# An antibody Fv against aminoglycoside N(6')-acetyltransferase type 1

A glutamate stood out in this site on bacterial aminoglycoside N(6')-acetyltransferase type 1. It projected from a helix beside a histidine, a tryptophan and an alanine, presenting the antibody with a negative charge amid rings and nonpolar surface.

Target sequence: MTTIRPIAPTDRAEWLRMRLALWPGEADAHKPDIDLFFAGENALLEQIWVAEEGDGENLVGFIELALRPYAEGCEASPVPFIEGWYVDEAHRQRGVGAQLVAAAEHWAREAGYQEMGSDTESFNALSITAHQALGFEVVEEITCFRKAL

Starting Fv: VH: EVQLQESGPSLVKPSQTLSLTCSVTGDSITRLPWSWIRKFPGNKLEYMGYISFNGDTYYHPSLKSRISITRDTSKNQYYLQLNSVTTEDTATYYCARHPLEYWGQGTSVTVSS VL: DIVLTQSPATLSVTPGDSVSLSCRASQSVSMYLHWYQQKSHESPRLLIKYTSSLESGIPSRFSGSGSGTDFTLSINSVETEDFGMYFCQQSEQRPPTFGGGTKLEIK

Here is the predicted structure of the unmutated complex.
Amino acid sequence: MTTIRPIAPTDRAEWLRMRLALWPGEADAHKPDIDLFFAGENALLEQIWVAEEGDGENLVGFIELALRPYAEGCEASPVPFIEGWYVDEAHRQRGVGAQLVAAAEHWAREAGYQEMGSDTESFNALSITAHQALGFEVVEEITCFRKAL
Amino acid sequence: EVQLQESGPSLVKPSQTLSLTCSVTGDSITRLPWSWIRKFPGNKLEYMGYISFNGDTYYHPSLKSRISITRDTSKNQYYLQLNSVTTEDTATYYCARHPLEYWGQGTSVTVSS
Amino acid sequence: DIVLTQSPATLSVTPGDSVSLSCRASQSVSMYLHWYQQKSHESPRLLIKYTSSLESGIPSRFSGSGSGTDFTLSINSVETEDFGMYFCQQSEQRPPTFGGGTKLEIK
């Protein structure tokens, strides 16, 4: 049985694990962001929902909802934006991802927002398909440039 | 931390307009909805309405004909006006931030001649 | 409007007792049910959000459970500071509505 609920401080270790699975790389880059969120001082992240399996402390997914000042293809400012959306591979295709998005959407609708943004890499066909299955539309494709100075 | 403080008259005569101010510190009123709630004698709570991040409002249907919620973003304040009050509007009035985690201290308003 | 019915209206207990307060919704509110405490001359204080999530700073003797239409607030080993009014509130649909309250009082 999967339960969707707001994140709690006791979820810290599991949240870090899932973030690293979603965004591989430098683990220490995640810790300050997590610390600021639990302190109530994270300037971007507004709501975080987790998927809990059974009565234990094992989490199987999360969603991070932010209020961005701006997002391509969106008209609102600020605009609710899915910053992260993750389900453990063994639990995919069981509706957990949809339940996480539903919690974020409910929060946004109650707060008076009429749209929600998200993004993914253009090569990530699975992510694109998952978003479209939940009613998101592709509204913008961007090319990003970087120049080292 | 977010703090809310109600202010306004404690006594209003029937048929007049009740006007209350909520002063907000520690957060901007342009990010989330800001609500008015009242508690009647006998401990009944009623959600009256909100003003949202963009100035749009929502009002409880039973109050829609006589309620107005406005704001002044430069003062970080929002306001309640309730027209044509009767003794049945006697209550403690609270301001609160959606989703009702932060409440003001409340202000007691009596409608009496 | 979604009507929330709380029972009992009054619950008299001795400090140290464990109690359960009921909230029933006239239609499903899914998990979007919240619990507040209000002591005399104070504003409401959020205890439990989204059925079972304990608000920061609230003692662990408080817990919430339920789903859909039937919800329970539990207090394990009531302390003297816990006496007061308890309200449930739904946020599934507008207007948000509150239950009529349960008064927890000393026996």

Structures and outcomes alike were computed, so every verdict came from prediction rather than an assay. Binder residues are marked HC (heavy chain) or LC (light chain) and numbered sequentially along each chain; target residues carry no prefix. Each variant was made from, and compared with, the best design so far, called the baseline.

## HC R31F + LC Y32S + LC E92D

Predicted affinity after HC R31F + LC Y32S + LC E92D was greatly reduced. In the baseline, LC Y32 lay against H106, while HC R31 and LC E92 made backbone hydrogen bonds to Y113 and H106, respectively. The variant could not be placed reliably. Backbone bonds can survive a replacement, so the lost tyrosine ring was a plausible cause, though not an isolated one.

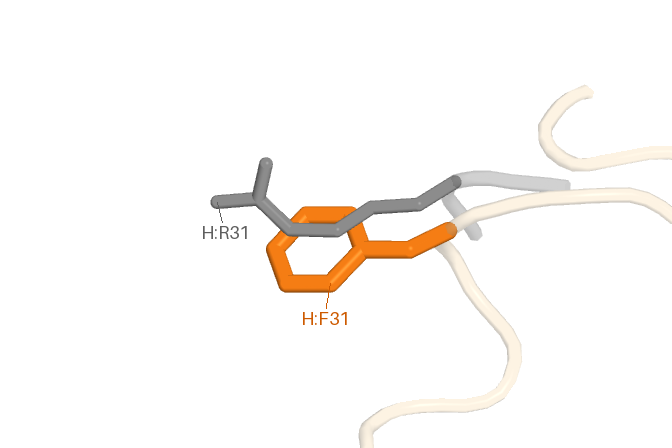
HC R31F laid onto the baseline pose, with the old side chain gray, the new one orange, and no target residue (blue in other close-ups) near enough to draw. Here and below, any dashes link polar atoms that lie close in one sampled model; only those that persist from model to model count as bonds in the text.

## LC S53Q

LC S53Q was predicted to render the binder far less potent than the baseline. The serine had rested against P6, and with glutamine no dependable binding mode emerged. A longer side chain may have lacked room beside the rigid proline.

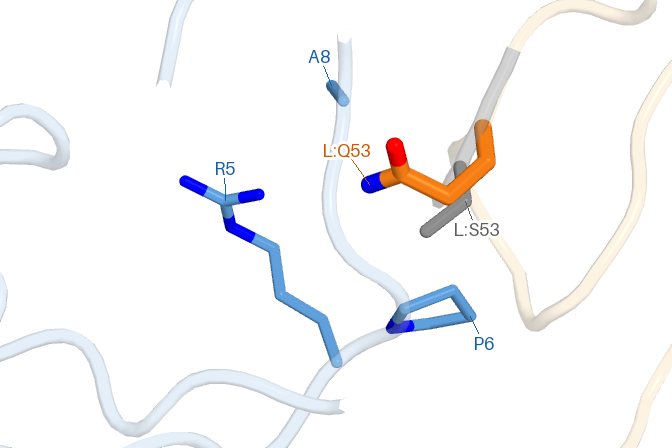
LC S53Q with target R5, P6 and A8.

## LC Y32H

Against the baseline, LC Y32H was computed to be far worse. Tyrosine had packed against H106, whereas histidine left the arrangement of the complex uncertain. Like serine earlier, the smaller, polar residue probably offered too little packing surface.

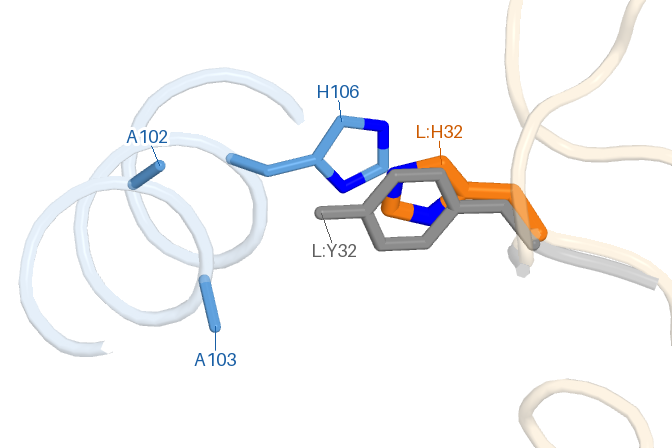
LC Y32H laid onto the baseline pose, with target A102, A103 and H106.

## HC H98R + LC S53E + LC S91L

Modelled affinity fell steeply after HC H98R + LC S53E + LC S91L. HC H98 had contacted E110 and A111, LC S53 had touched P6, and LC S91 had hydrogen-bonded to E110 and, through its backbone, to H106. Arginine could in principle pair with E110, while leucine removed a hydroxyl suited to it. Without a trustworthy structure, the effects could not be separated.

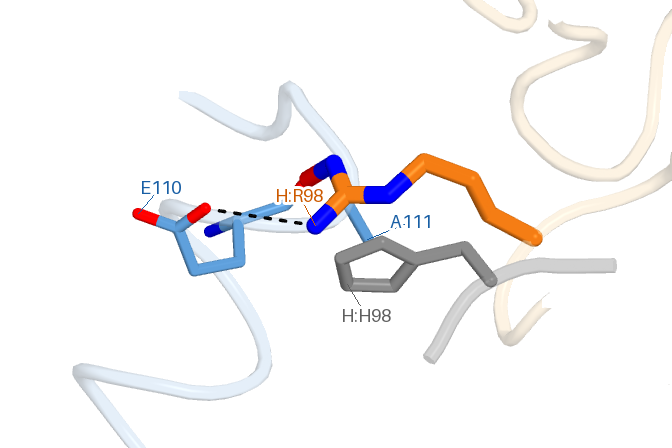
HC H98R with target E110 and A111.

## HC L32E

HC L32E was expected to make binding much weaker than the baseline's. Leucine had leaned on W107, and the variant found no convincing placement. Putting a carboxylate into a hydrophobic contact likely cost more in lost hydration than it returned.

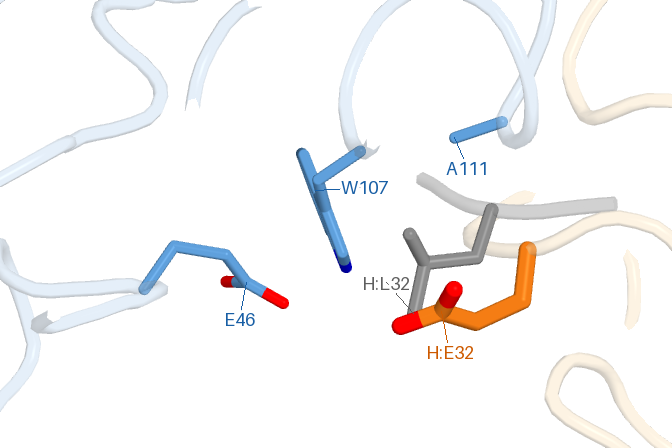
HC L32E with target E46, W107 and A111.

## HC P33N + LC S91D

Compared with the baseline, HC P33N + LC S91D fared far worse in prediction. The proline had sat against A111 and the serine had bonded to H106 and E110; the new contacts could not be established. Aspartate may have repelled E110, although the asparagine could also have contributed.

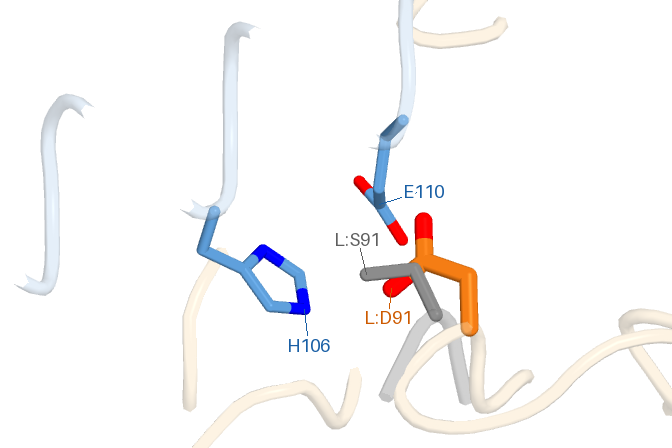
LC S91D laid onto the baseline pose, with target H106 and E110.

## HC L32K + HC F53L + LC R94S

Computed affinity after HC L32K + HC F53L + LC R94S was sharply reduced. HC L32 had packed against W107 and HC F53 against Y113, while LC R94 had bonded to the backbone of R109. No reliable complex resulted. A charge beside W107 may again have been unwelcome, but any of the replacements could have been responsible.

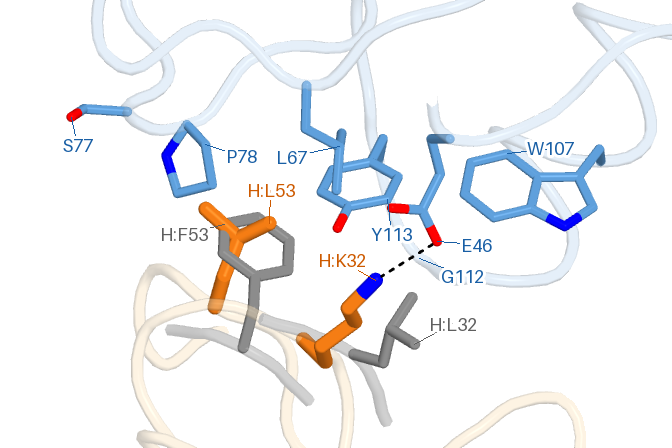
HC L32K + HC F53L with target residues including L67, P78, W107 and Y113.

## HC H98F

HC H98F was predicted to render the binder more potent than the baseline, which was still the starting design. Phenylalanine kept the histidine's contacts with E110 and A111 and also reached W107. A nonpolar ring presumably better matched the indole, the alanine methyl and the glutamate's hydrocarbon stem. This variant became the baseline.

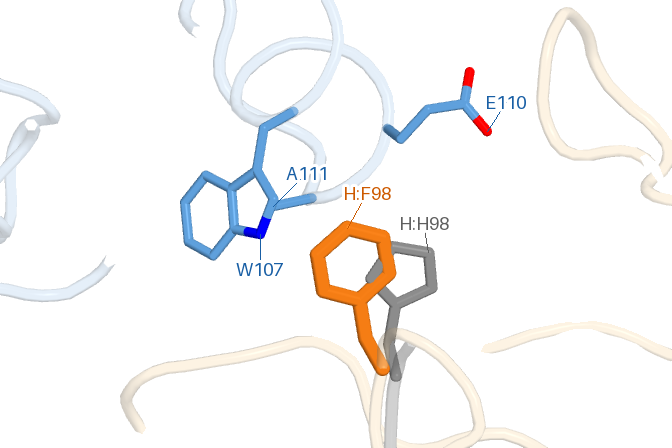
HC H98F with target W107, E110 and A111.

## LC S91Y

Set against the new baseline, LC S91Y was computed to be worse. The backbone hydrogen bond to H106 persisted and tyrosine added packing against E110, so the contacts did not explain the decline. The position may simply have suited a small residue, and serine stayed.

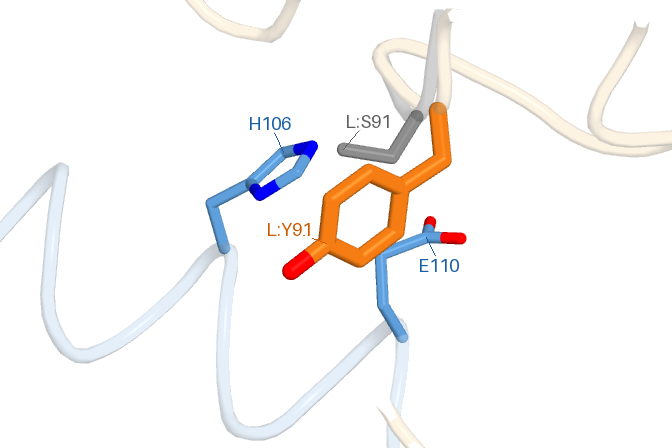
LC S91Y with target H106 and E110.

## HC P33A + HC Y50A

Predicted affinity improved after HC P33A + HC Y50A. HC A33 packed against A111 as proline had, and added a hydrogen bond between their backbones. Proline lacks an amide hydrogen, so alanine plausibly supplied a missing donor. HC Y50 had only grazed E110 and G112, and HC A50 made no lasting contact.

Nearby, the backbone bond to Y113 passed from HC R31 to HC L32, and HC F53 gained contact with A76 and G112. HC S52 and LC R94 lost their bonds to the backbones of A111 and R109, respectively. Neither replacement was tested alone, and both were carried forward.

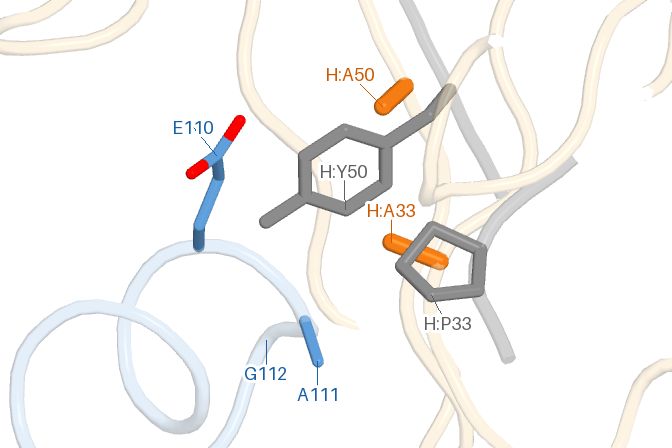
HC P33A + HC Y50A with target E110, A111 and G112.

## HC F53H + HC E101K + LC P96Y

HC F53H + HC E101K + LC P96Y was expected to make binding stronger than the baseline's. HC H53 still lay against Y113, but exchanged packing on A76 and G112 for a hydrogen bond to the G112 backbone, which a phenyl ring cannot form. HC position 101 had no steady target contact before or after, and LC Y96 brushed E110 where proline had made no steady contact.

Elsewhere, LC Y50 gained packing against Q47 and W107 and a hydrogen bond to E110. HC R31 lost a salt bridge with E46, and HC L32 and HC A33 stopped packing against W107 and A111, respectively. The gain belonged to the set as a whole, which entered the baseline.

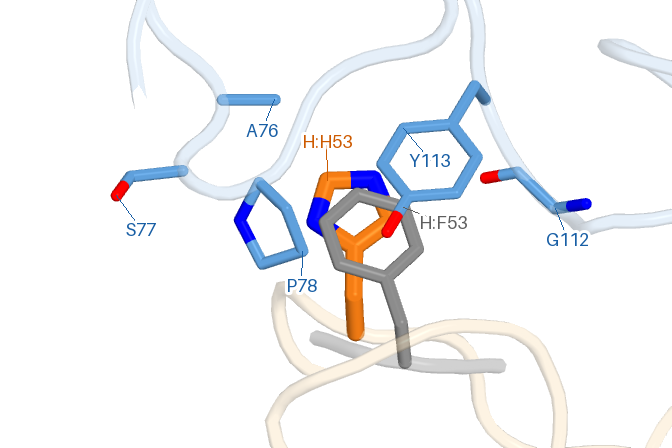
HC F53H with target A76, S77, P78, G112 and Y113.

## LC S91D

Relative to that baseline, LC S91D alone came out worse in prediction. The backbone bond to H106 remained, but serine's hydrogen bond and packing with E110 gave way to neighbouring negative charges, which probably repelled each other. LC Y50 withdrew from Q47, W107 and E110 and touched P6. LC Y96 now packed against and bonded to E110, apparently without making up the loss.

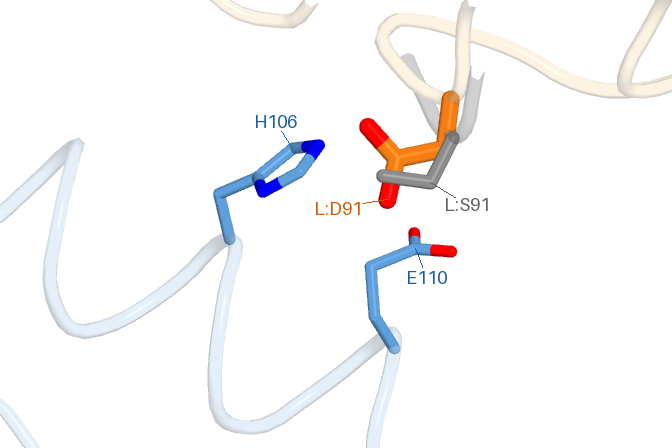
LC S91D with target H106 and E110.

## HC F98H

Modelled affinity was reduced after the reversion HC F98H. Histidine touched W107, E110 and A111 just as phenylalanine had, suggesting that ring polarity mattered more than reach. Other contacts shifted too: HC R31 left P78 for E46, HC L32 and HC A33 regained their earlier packing, HC L32 lost its bond to Y113, and LC Y50 left Q47.

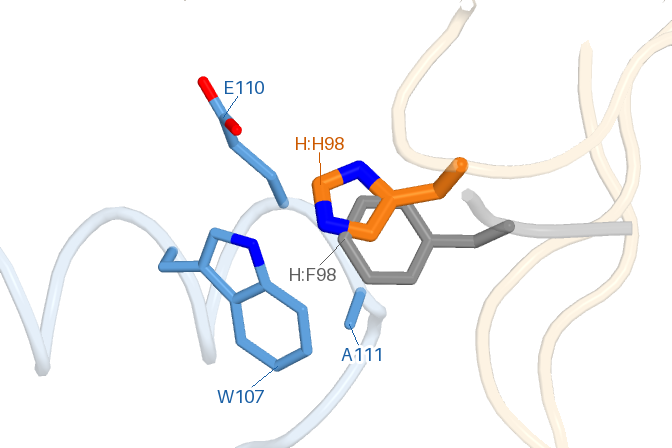
HC F98H with target W107, E110 and A111.

## HC F98Y

HC F98Y was predicted to leave the binder far less potent than the baseline. Tyrosine kept contact with E110 but lost W107 and A111, and LC Y50 parted from Q47 and W107. Contacts recovered by HC R31, HC L32 and HC A33 did not compensate. The added hydroxyl was probably too polar or too bulky for this patch.

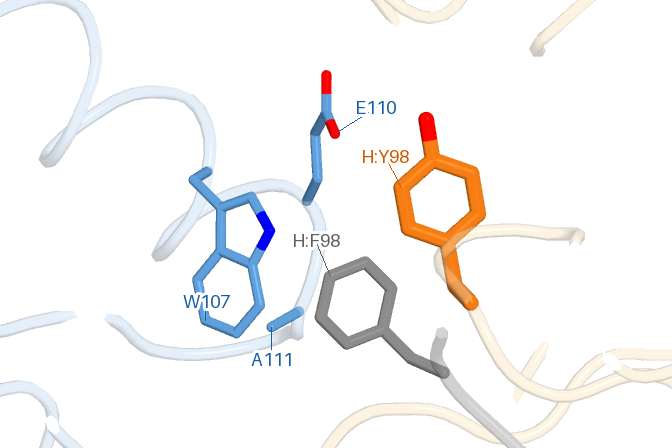
HC F98Y with target W107, E110 and A111.

## HC F98W + LC Y96R

Against the baseline, HC F98W + LC Y96R was computed to be far worse. Tryptophan retained contact with W107, E110 and A111. Where LC Y96 had only skimmed E110, arginine formed a salt bridge with it and a hydrogen bond to its backbone. LC Y50, however, gave up Q47, W107 and its bond to E110 in exchange for P6. Either new side chain may have disturbed that arrangement, and neither was kept.

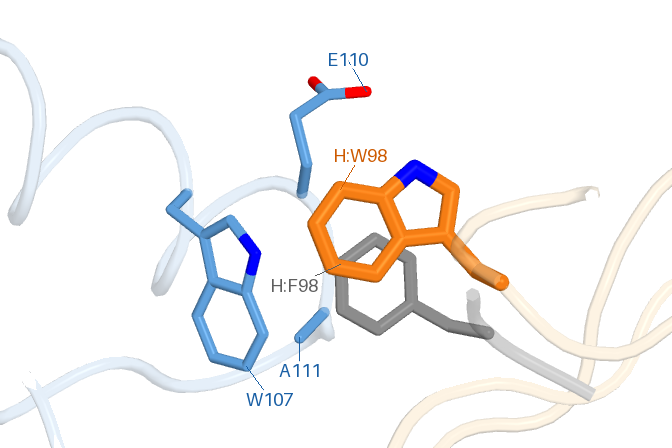
HC F98W with target W107, E110 and A111.

## The resulting design and the target's preferences

The best design carried HC P33A + HC Y50A + HC F53H + HC H98F + HC E101K + LC P96Y. It was predicted to bind far better than the start, with a confidently modelled interface.

Final Fv: VH: EVQLQESGPSLVKPSQTLSLTCSVTGDSITRLAWSWIRKFPGNKLEYMGAISHNGDTYYHPSLKSRISITRDTSKNQYYLQLNSVTTEDTATYYCARFPLKYWGQGTSVTVSS VL: DIVLTQSPATLSVTPGDSVSLSCRASQSVSMYLHWYQQKSHESPRLLIKYTSSLESGIPSRFSGSGSGTDFTLSINSVETEDFGMYFCQQSEQRPYTFGGGTKLEIK

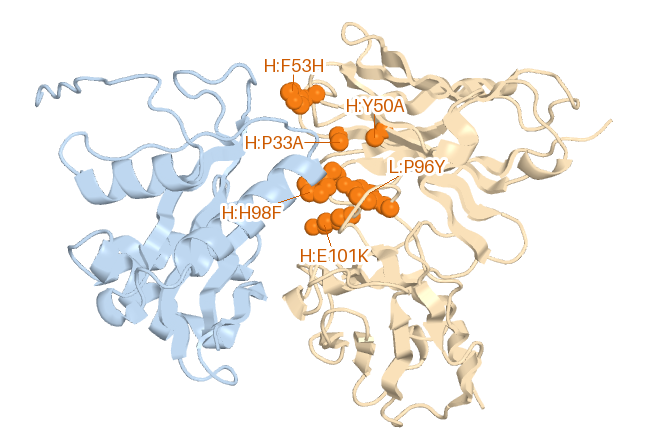
The whole final complex, with the target pale blue, the binder pale orange and side chains that differ from the start as orange spheres.

The predictions favored a nonpolar ring at HC 98 against W107, E110 and A111, where phenylalanine was the only replacement shown to help on its own. Around E110 they favored neutral hydrogen-bond donors, a small serine at LC 91 and tyrosine at LC 50. Along A111 to Y113, the preferred design had leucine at HC 32, alanine with its free backbone amide at HC 33, and a hydrogen-bonding ring at HC 53, although the last two helped only within combinations. LC Y32 against H106 and a compact LC S53 against P6 were worth keeping. LC M31, never varied, covered I4, R5 and W49, and LC E92 held H106 through its backbone.

The predictions disfavored charge at HC 32, acid or bulk at LC 91, longer side chains at LC 53, smaller polar ones at LC 32, and polar rings at HC 98. Even a new salt bridge to E110 brought no predicted gain when the surrounding contacts were disrupted.